# Mutations in an antibody Fv directed at an Lrp/AsnC family regulator

The target is an Lrp/AsnC family transcriptional regulator from *Actinomadura syzygii*.

Target sequence: MVRAYVLIQVGTGEVLAHRAAIARVDGVVAVSAVVGPYDAIGLVEADTLDGLERITVEGIQAVAGVTRTITCPVRGSGTAIETSHRMTRRTPTEPPATAQTA

Starting Fv, numbered sequentially along each chain: VH: QVHLVQSGAEVKEPGSSVTVSCKASGGSSSTYARSWVRQAPGQGLEWMGGIIPSRGITTSAQRFQGRVTFTADESTTTVYMDLSSLRSDDTAVYYCARTKFYYEGLFDSPTHFGFESWGQGTLVTVSS VL: EIVMTQSPATLSLSSGERATLSCRASRSVDNKLAWYQQKPGQAPRLLIYDASSLATGFSARFAGSGSGTEFTLTISSLQSEDSAIYYCQQYLDGSSYTFGQGTKVEIK

The predicted pose of the binder on its target:
Amino acid sequence: MVRAYVLIQVGTGEVLAHRAAIARVDGVVAVSAVVGPYDAIGLVEADTLDGLERITVEGIQAVAGVTRTITCPVRGSGTAIETSHRMTRRTPTEPPATAQTA
Amino acid sequence: QVHLVQSGAEVKEPGSSVTVSCKASGGSSSTYARSWVRQAPGQGLEWMGGIIPSRGITTSAQRFQGRVTFTADESTTTVYMDLSSLRSDDTAVYYCARTKFYYEGLFDSPTHFGFESWGQGTLVTVSS
Amino acid sequence: EIVMTQSPATLSLSSGERATLSCRASRSVDNKLAWYQQKPGQAPRLLIYDASSLATGFSARFAGSGSGTEFTLTISSLQSEDSAIYYCQQYLDGSSYTFGQGTKVEIK
């Protein structure tokens, strides 16, 4: 799995109006409104670097109002191997009630 | 488009258990959750719980706690619902459904959108 | 647990009429409300999410509105293919997603 932070600029500066649309993009894990030269920071996950680029270019940049993105891949992401996780059926732990969506 | 395919219909005795499978074909992503919703004959929809395989998180609706277990096999993009101690009022069509999740802040519970994809349903009949 | 209550139970209208379906939550669910359409023998289909956003594959004749505790689904010009049961569902509380009991829409 490859992870990246994506700096997101919105033409109007009103990121709250666009947060849901950005969050609907497949591979977007989080969207935080921020103060600074960019209006939001997204966290994205993909299986490959090509997948990461597709999420940003075809997904996030296609959202109405998004004018610019800068992709910052997480150092060392995608080098970890979890072979047993991907090759075996497993029983997940039951989390606290306030910690899940299903 | 993702396509959710469920296992076939089952007839069960009271007190037994059932496992319903749900395979996602046409794509898999770490940002999706799978839920189970059942519908008794002529009745409304009832959410049972679900699983976020990428996060190792399960949730069971309070009325099914102790009787339902959700598991996943990510290599086959398949999730499973195991319902135990069956009784006649468990007769229903069991649907799997998929929703996109995301986080808005640190330590927040994930949020999501409605169930955008549904399986074909699995009829489980518990003899009376 | 958040209880969702729909009204009316059945709505019988002529083709071309405006249908209005109501959904009330026992406490605020903000905009975390979906509407589903279910036809006989089929799985539900997502129609509206986040109270007012139209899902892919549905006509703009469908509109959702409301926030907090009171929500409305409107069908501006009822057509024969709209005959179905409509369910609202809250997804604010991740430990207990609840559905309304449904509103059956019929064409006279």

All structures and binding outcomes described here are computational predictions, not measurements.

## Light-chain Ser95Arg

With Ser95Arg in CDR-L3, predicted affinity is essentially unchanged. Neither side chain makes a lasting contact with the target. The pose shifts and heavy-chain Glu104 gains a backbone hydrogen bond to target Ser32, without net benefit. The starting design is retained.

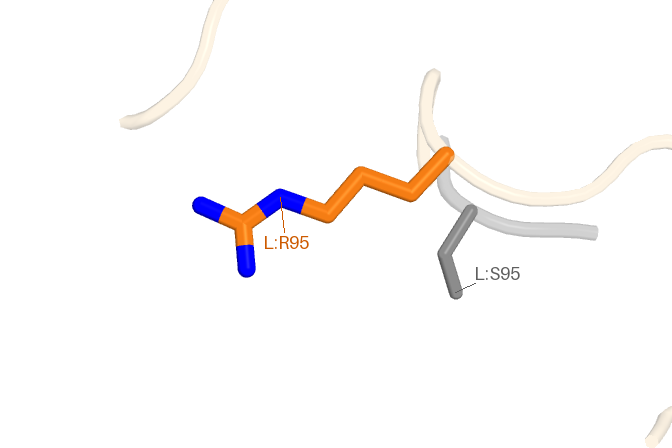
Light-chain Ser95Arg, with the old binder overlaid on the new pose, the old side chain gray and the new one orange; target residues, blue in close-ups, are too distant to appear. Each close-up shows one of several predicted models, with close polar atoms joined by dashes; the text follows the consensus of the predictions, so the two can differ.

## Heavy-chain Phe113Asp

Phe113Asp in CDR-H3 gives a poorer predicted binder and is set aside. Phenylalanine lies against Ala20, Ala23 and Arg24 of a target helix, whereas aspartate reaches only Arg24, forming a salt bridge. In the shifted pose, heavy-chain Tyr103 loses its backbone hydrogen bond with target Val31, and heavy-chain Glu104 its packing against target Arg19. The new charge pair apparently cannot replace the ring's broader coverage.

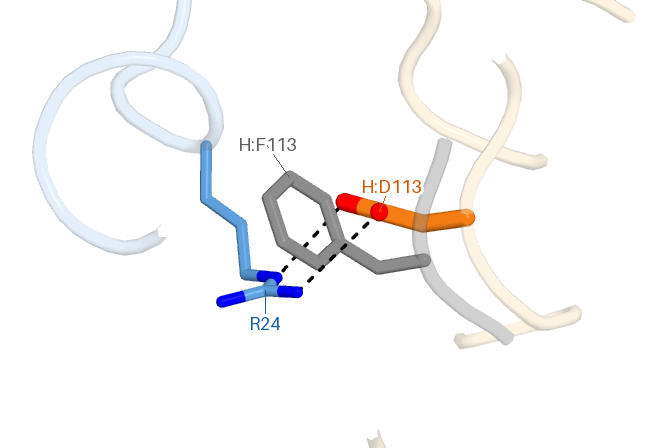
Heavy-chain Phe113Asp with target Arg24, the old binder overlaid on the new pose.

## Heavy-chain Ser29Ile/light-chain Gly94Leu

Predicted affinity falls sharply when Ser29Ile in CDR-H1 is combined with Gly94Leu in CDR-L3, and neither is kept. The leucine rests against target Gln100, which glycine only grazes, but isoleucine cannot make the serine's hydrogen bond to target Asp26. Although heavy-chain Ser28 gains a backbone hydrogen bond to Asp26, heavy-chain Ser30 and Thr31 lose their bonds to target Glu45 and Gly27, and heavy-chain Tyr32 leaves Asp26. This loosening of CDR-H1 is a plausible cause, though either mutation could contribute.

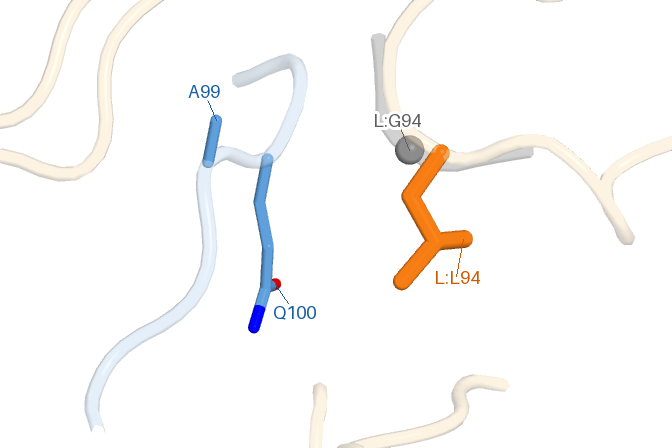
Light-chain Gly94Leu with target Ala99 and Gln100.

## Heavy-chain Ala33Gly

Ala33Gly in CDR-H1 leaves the modelled interface about as good as before and is not adopted. Alanine only brushes Thr101 and Ala102 at the target's C-terminus, and glycine has no persistent contact, suggesting that this methyl group contributes little.

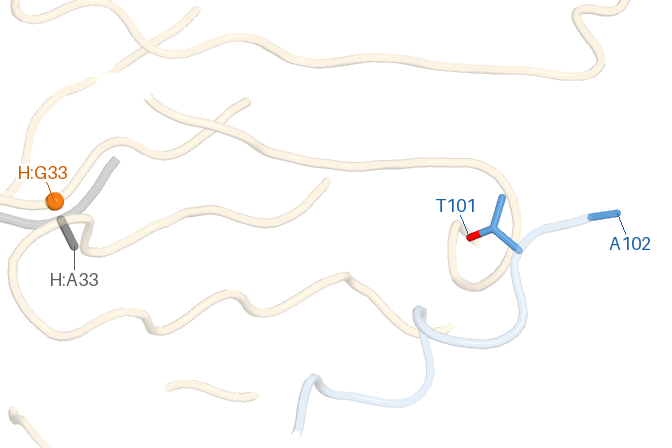
Heavy-chain Ala33Gly with target Thr101 and Ala102.

## Heavy-chain Thr111Ile

The modelled interface improves with Thr111Ile in CDR-H3, and this candidate becomes the best design so far. Direct contacts do not explain the gain: threonine is in marginal contact with target Thr101, and isoleucine has no stable target partner. The effect may be indirect, since the pose shifts and light-chain Asp50 forms a salt bridge with target Arg24.

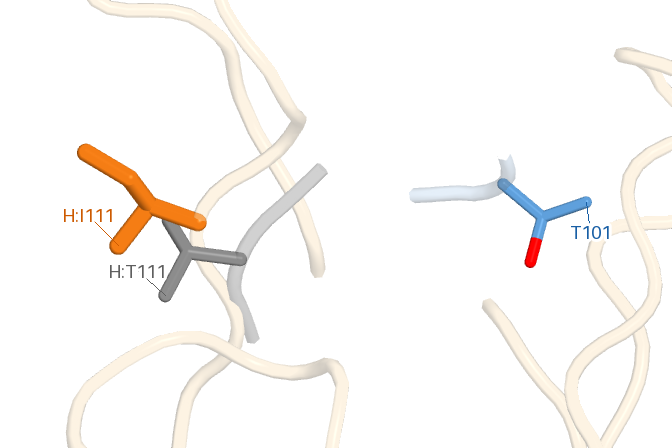
Heavy-chain Thr111Ile with target Thr101.

## Heavy-chain Thr31Leu/light-chain Tyr49His

The candidate carrying Thr31Leu in CDR-H1 and Tyr49His in the light-chain framework is a much poorer predicted binder and is discarded. Leucine still lies against target Gly27 and Val29 but lacks the hydroxyl that bonds to the Gly27 backbone. Histidine preserves the tyrosine's contact with target Arg24 and adds a hydrogen bond. Meanwhile, target Asp26 exchanges its hydrogen bond with heavy-chain Ser29 for one with heavy-chain Tyr32. Disturbed CDR-H1 bonding may be responsible, but the two mutations are not tested separately.

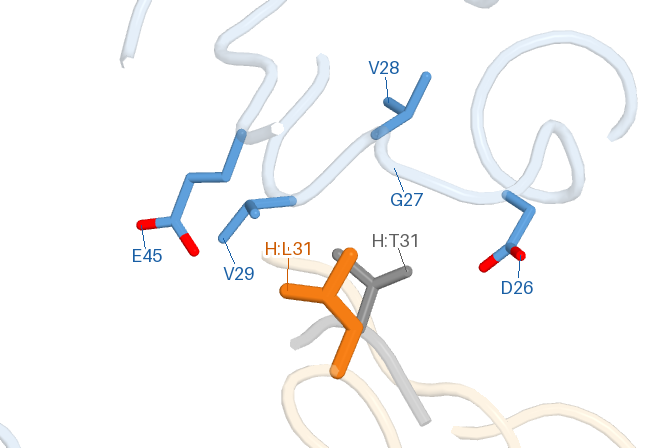
Heavy-chain Thr31Leu with target Asp26, Gly27, Val28, Val29 and Glu45.

## Heavy-chain Phe113Asp/light-chain Ala55Lys

When Phe113Asp in CDR-H3 is paired with Ala55Lys in CDR-L2, the modelled interface deteriorates markedly, and both are dropped. Aspartate again gives up target Ala23 while forming a salt bridge to target Arg24. Heavy-chain Glu116 loses its own bridge to that arginine, so one charge pair seems merely to replace another. Light-chain position 55 makes no sustained target contact with either side chain, leaving its contribution unclear.

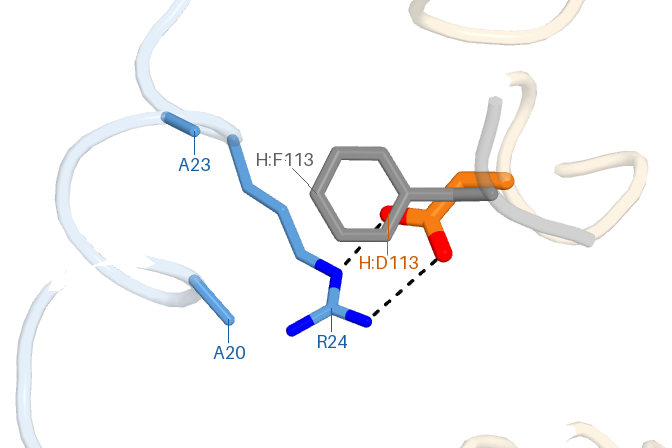
Heavy-chain Phe113Asp with target Ala20, Ala23 and Arg24.

## Heavy-chain Tyr32Lys

Predicted affinity falls steeply with Tyr32Lys in CDR-H1, which is rejected. Tyrosine rests against target Asp26, and although lysine could in principle pair with that carboxylate, the candidate cannot be placed reliably on the target. The ring may provide shape or loop support that a flexible, charged side chain does not.

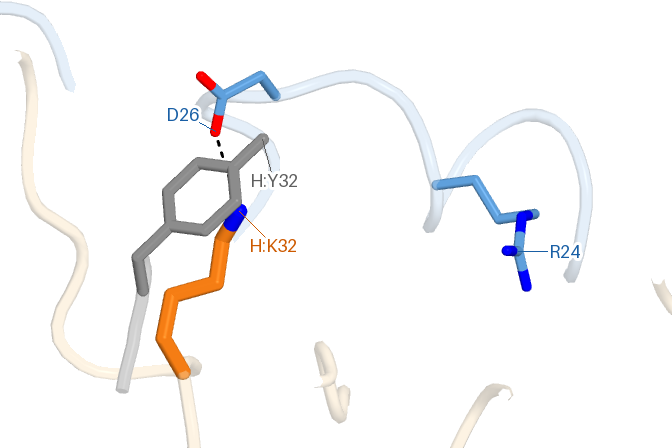
Heavy-chain Tyr32Lys with target Arg24 and Asp26.

## Heavy-chain Ser30Arg

Ser30Arg in CDR-H1 yields a better predicted binder and joins Thr111Ile in the best design so far. The serine's hydrogen bond to target Glu45 is replaced by a salt bridge, and in the adjusted pose the longer side chain also reaches target Met1. Arginine probably suits this site because it retains the acidic partner while adding complementary charge and contact surface.

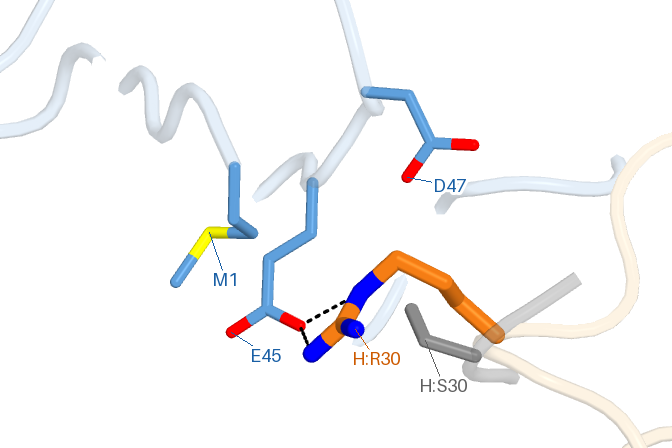
Heavy-chain Ser30Arg with target Met1, Glu45 and Asp47.

## Heavy-chain Tyr103Lys

The modelled interface deteriorates greatly with Tyr103Lys in CDR-H3, so tyrosine stays. The backbone hydrogen bonds to Val29 and Val31 of a target strand survive, but side-chain packing against target Val29 and Ala30 disappears. Heavy-chain Thr31 also loses its bond to the backbone of target Gly27. Backbone pairing alone thus appears insufficient at this nonpolar patch.

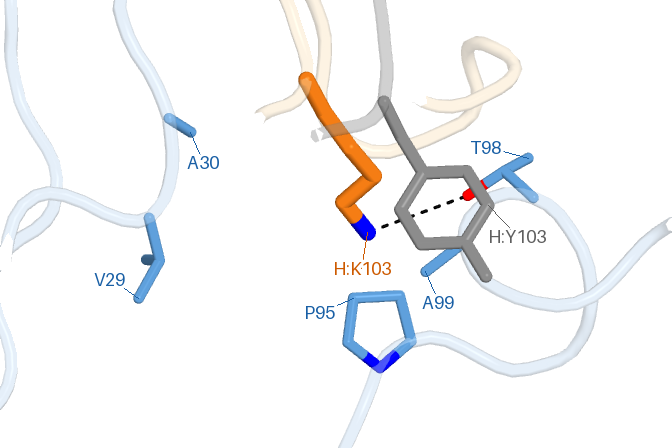
Heavy-chain Tyr103Lys with target Val29, Ala30, Pro95, Thr98 and Ala99, the old binder overlaid on the new pose.

## Heavy-chain Tyr103Phe

With Tyr103Phe, predicted affinity holds roughly level, and the best design so far is unchanged. Phenylalanine maintains the backbone pairing and the contact with target Val29, though not that with Ala30, while heavy-chain Phe113 regains contact with target Ala20. The tyrosine hydroxyl seems dispensable as long as the ring remains.

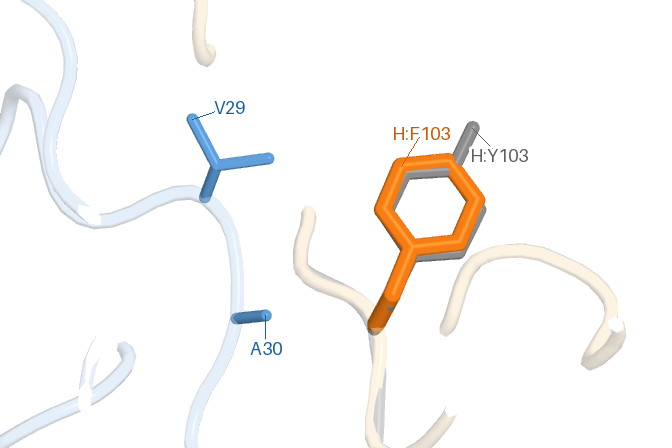
Heavy-chain Tyr103Phe with target Val29 and Ala30.

## Heavy-chain Lys100Arg/Phe113Ala

Lys100Arg/Phe113Ala in CDR-H3 produces a far poorer predicted binder and is not carried forward. Before mutation, the lysine hydrogen-bonds to the backbone of target Ala23 and Val28 and lies along target Arg24, while the phenylalanine covers Ala23 and Arg24. Afterwards, no dependable binding geometry emerges. Arginine may fit the lysine's site badly, and alanine removes the ring, but their effects cannot be separated.

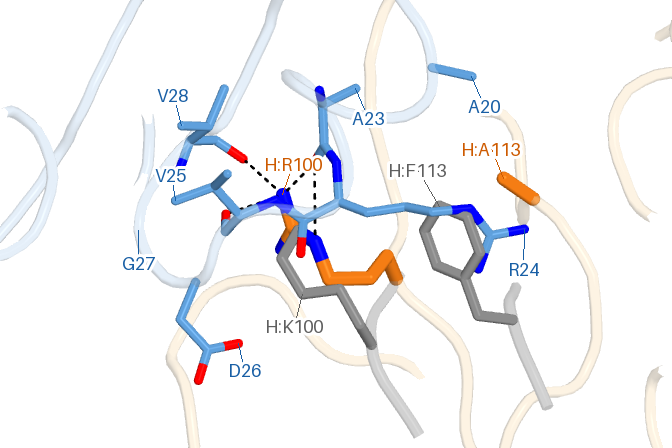
Heavy-chain Lys100Arg/Phe113Ala with target Ala20 and Ala23 through Val28.

## Heavy-chain Gly105Asn/His112Phe

Predicted affinity rises with Gly105Asn/His112Phe in CDR-H3, and both mutations enter the best design so far. Neither position engages the target consistently, before or after. The new packing is elsewhere: heavy-chain Arg30, Tyr102 and Leu106 settle against target Glu45, Arg19 and Ala30, respectively. The pair may favor a better-fitting loop conformation, although neither mutation can be credited alone.

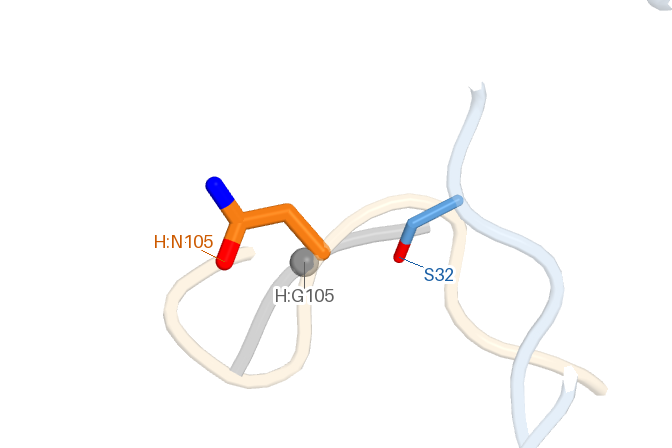
Heavy-chain Gly105Asn with target Ser32.

## Heavy-chain Ser29Trp

With Ser29Trp in CDR-H1, the modelled interface deteriorates, and serine is retained. The hydrogen bond to target Asp26 is lost, and tryptophan finds no lasting contact in return. As in the candidate containing Ser29Ile, the pose shifts and heavy-chain Ser28 makes a backbone hydrogen bond to Asp26, which appears to be an inadequate substitute.

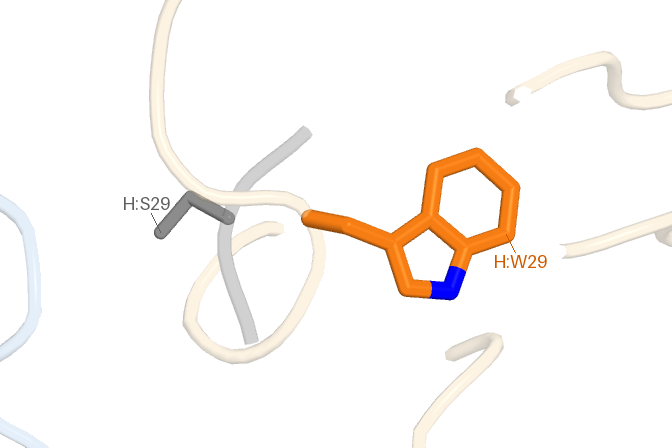
Heavy-chain Ser29Trp, the old binder overlaid on the new pose, with no target residue near enough to draw.

## Heavy-chain Arg30Glu/Tyr102Asn

Combining Arg30Glu in CDR-H1 with Tyr102Asn in CDR-H3 makes predicted affinity fall a long way, and the candidate is discarded. Its placement on the target is uncertain, so any explanation rests on the former contacts. Glutamate would put a like charge near target Glu45, the arginine's salt-bridge partner, and asparagine removes a ring that lies against target Arg19 and Ala23. Either change, or both, could account for the loss.

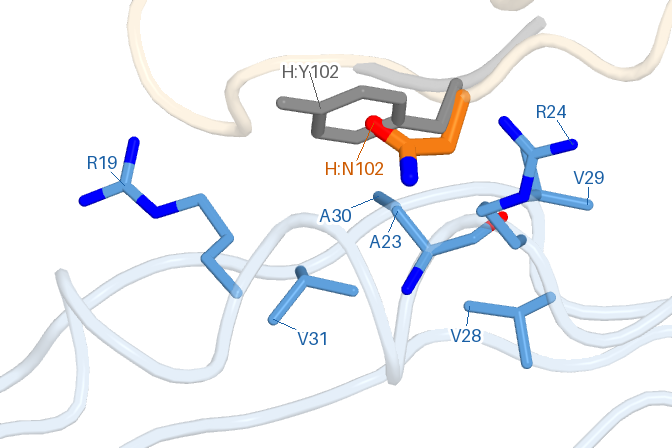
Heavy-chain Tyr102Asn with target Arg19, Ala23, Arg24 and Val28 through Val31, the candidate overlaid on the earlier design's pose.

## Heavy-chain Tyr103Ile

The CDR-H3 candidate Tyr103Ile is a much poorer predicted binder and is not kept. Isoleucine preserves the backbone pairing and touches target Ala30 but no longer covers Val29. Heavy-chain Tyr102 also loses contact with target Arg19, and heavy-chain Leu106 with target Ala30 and Leu43. Taken with the lysine and phenylalanine results, this suggests that hydrophobicity is not enough and that an aromatic ring against Val29 matters.

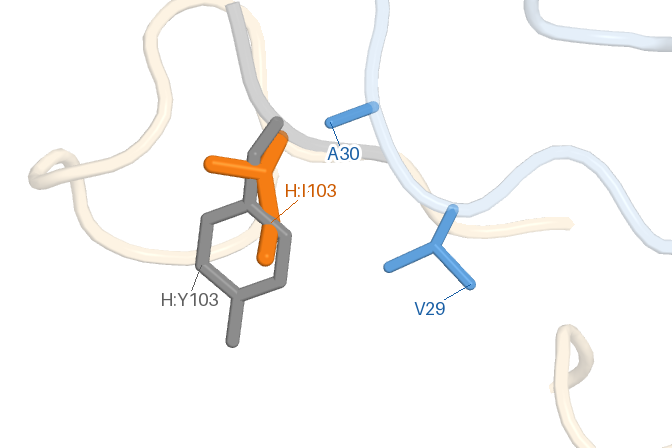
Heavy-chain Tyr103Ile with target Val29 and Ala30.

## Heavy-chain Phe113Gln

Predicted affinity falls with Phe113Gln in CDR-H3, so phenylalanine remains. Glutamine stays against target Ala23 and Arg24 and adds hydrogen bonds to the backbone of target Ala20 and Arg24, but the pose shifts and packing against Ala20 is lost. As with aspartate, added polar interactions do not seem to compensate for the ring.

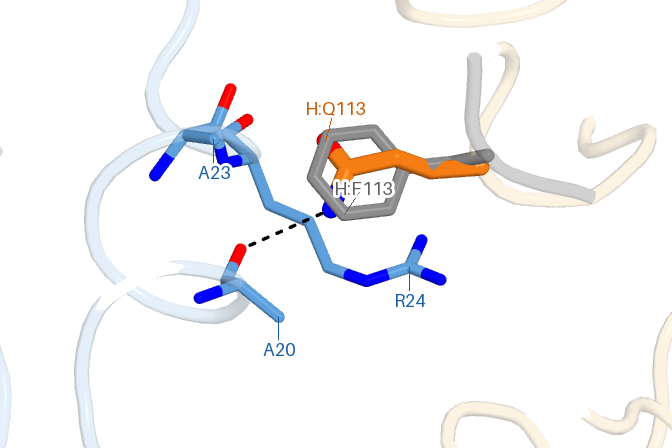
Heavy-chain Phe113Gln with target Ala20, Ala23 and Arg24, the old binder overlaid on the new pose.

## Heavy-chain Ser30Arg/Gly105Asn/Thr111Ile/His112Phe

The best design overall carries these four heavy-chain mutations and the original light chain. It is a far better predicted binder than the starting Fv, and its interface is modelled with confidence.

Final sequence: VH: QVHLVQSGAEVKEPGSSVTVSCKASGGSSRTYARSWVRQAPGQGLEWMGGIIPSRGITTSAQRFQGRVTFTADESTTTVYMDLSSLRSDDTAVYYCARTKFYYENLFDSPIFFGFESWGQGTLVTVSS VL: EIVMTQSPATLSLSSGERATLSCRASRSVDNKLAWYQQKPGQAPRLLIYDASSLATGFSARFAGSGSGTEFTLTISSLQSEDSAIYYCQQYLDGSSYTFGQGTKVEIK

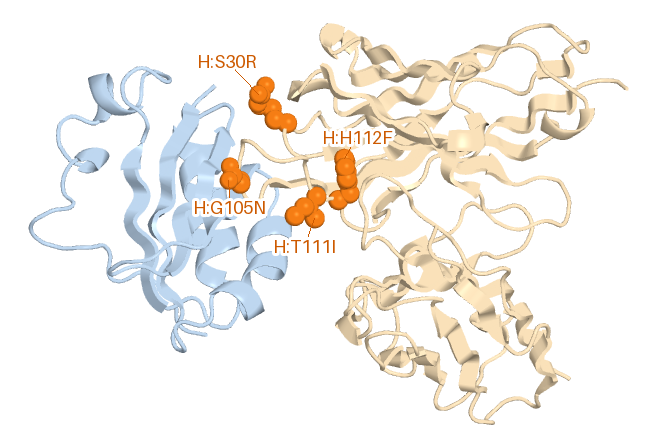
The whole final complex, with the target pale blue, the binder pale orange and side chains that differ from the start as orange spheres.

The predictions favor a binder whose CDR-H3 spans the target helix from Arg19 to Arg24 and the strand from Val29 to Ser32. Heavy-chain position 103 pairs with the strand backbone and does best with tyrosine or phenylalanine, while position 113 prefers phenylalanine against the helix. Heavy-chain Lys100, Tyr102 and Leu106 extend this surface, and heavy-chain Glu104 and Glu116 form salt bridges with target Arg19 and Arg24, although none of these five is tested alone.

In CDR-H1, the predictions favor arginine at position 30 opposite target Glu45, and a small hydrogen-bonding Ser29 and aromatic Tyr32 beside target Asp26. The hydroxyl of heavy-chain Thr31 probably helps at the target Gly27 backbone. CDR-H3 positions with little direct contact can also raise predicted affinity, perhaps by adjusting the loop's fit. The changes to avoid are bulky nonpolar residues at heavy-chain position 29, probably an acid facing target Glu45, and loss of the rings at heavy-chain positions 32, 103 and 113, even where the replacement offers a new salt bridge or hydrogen bond.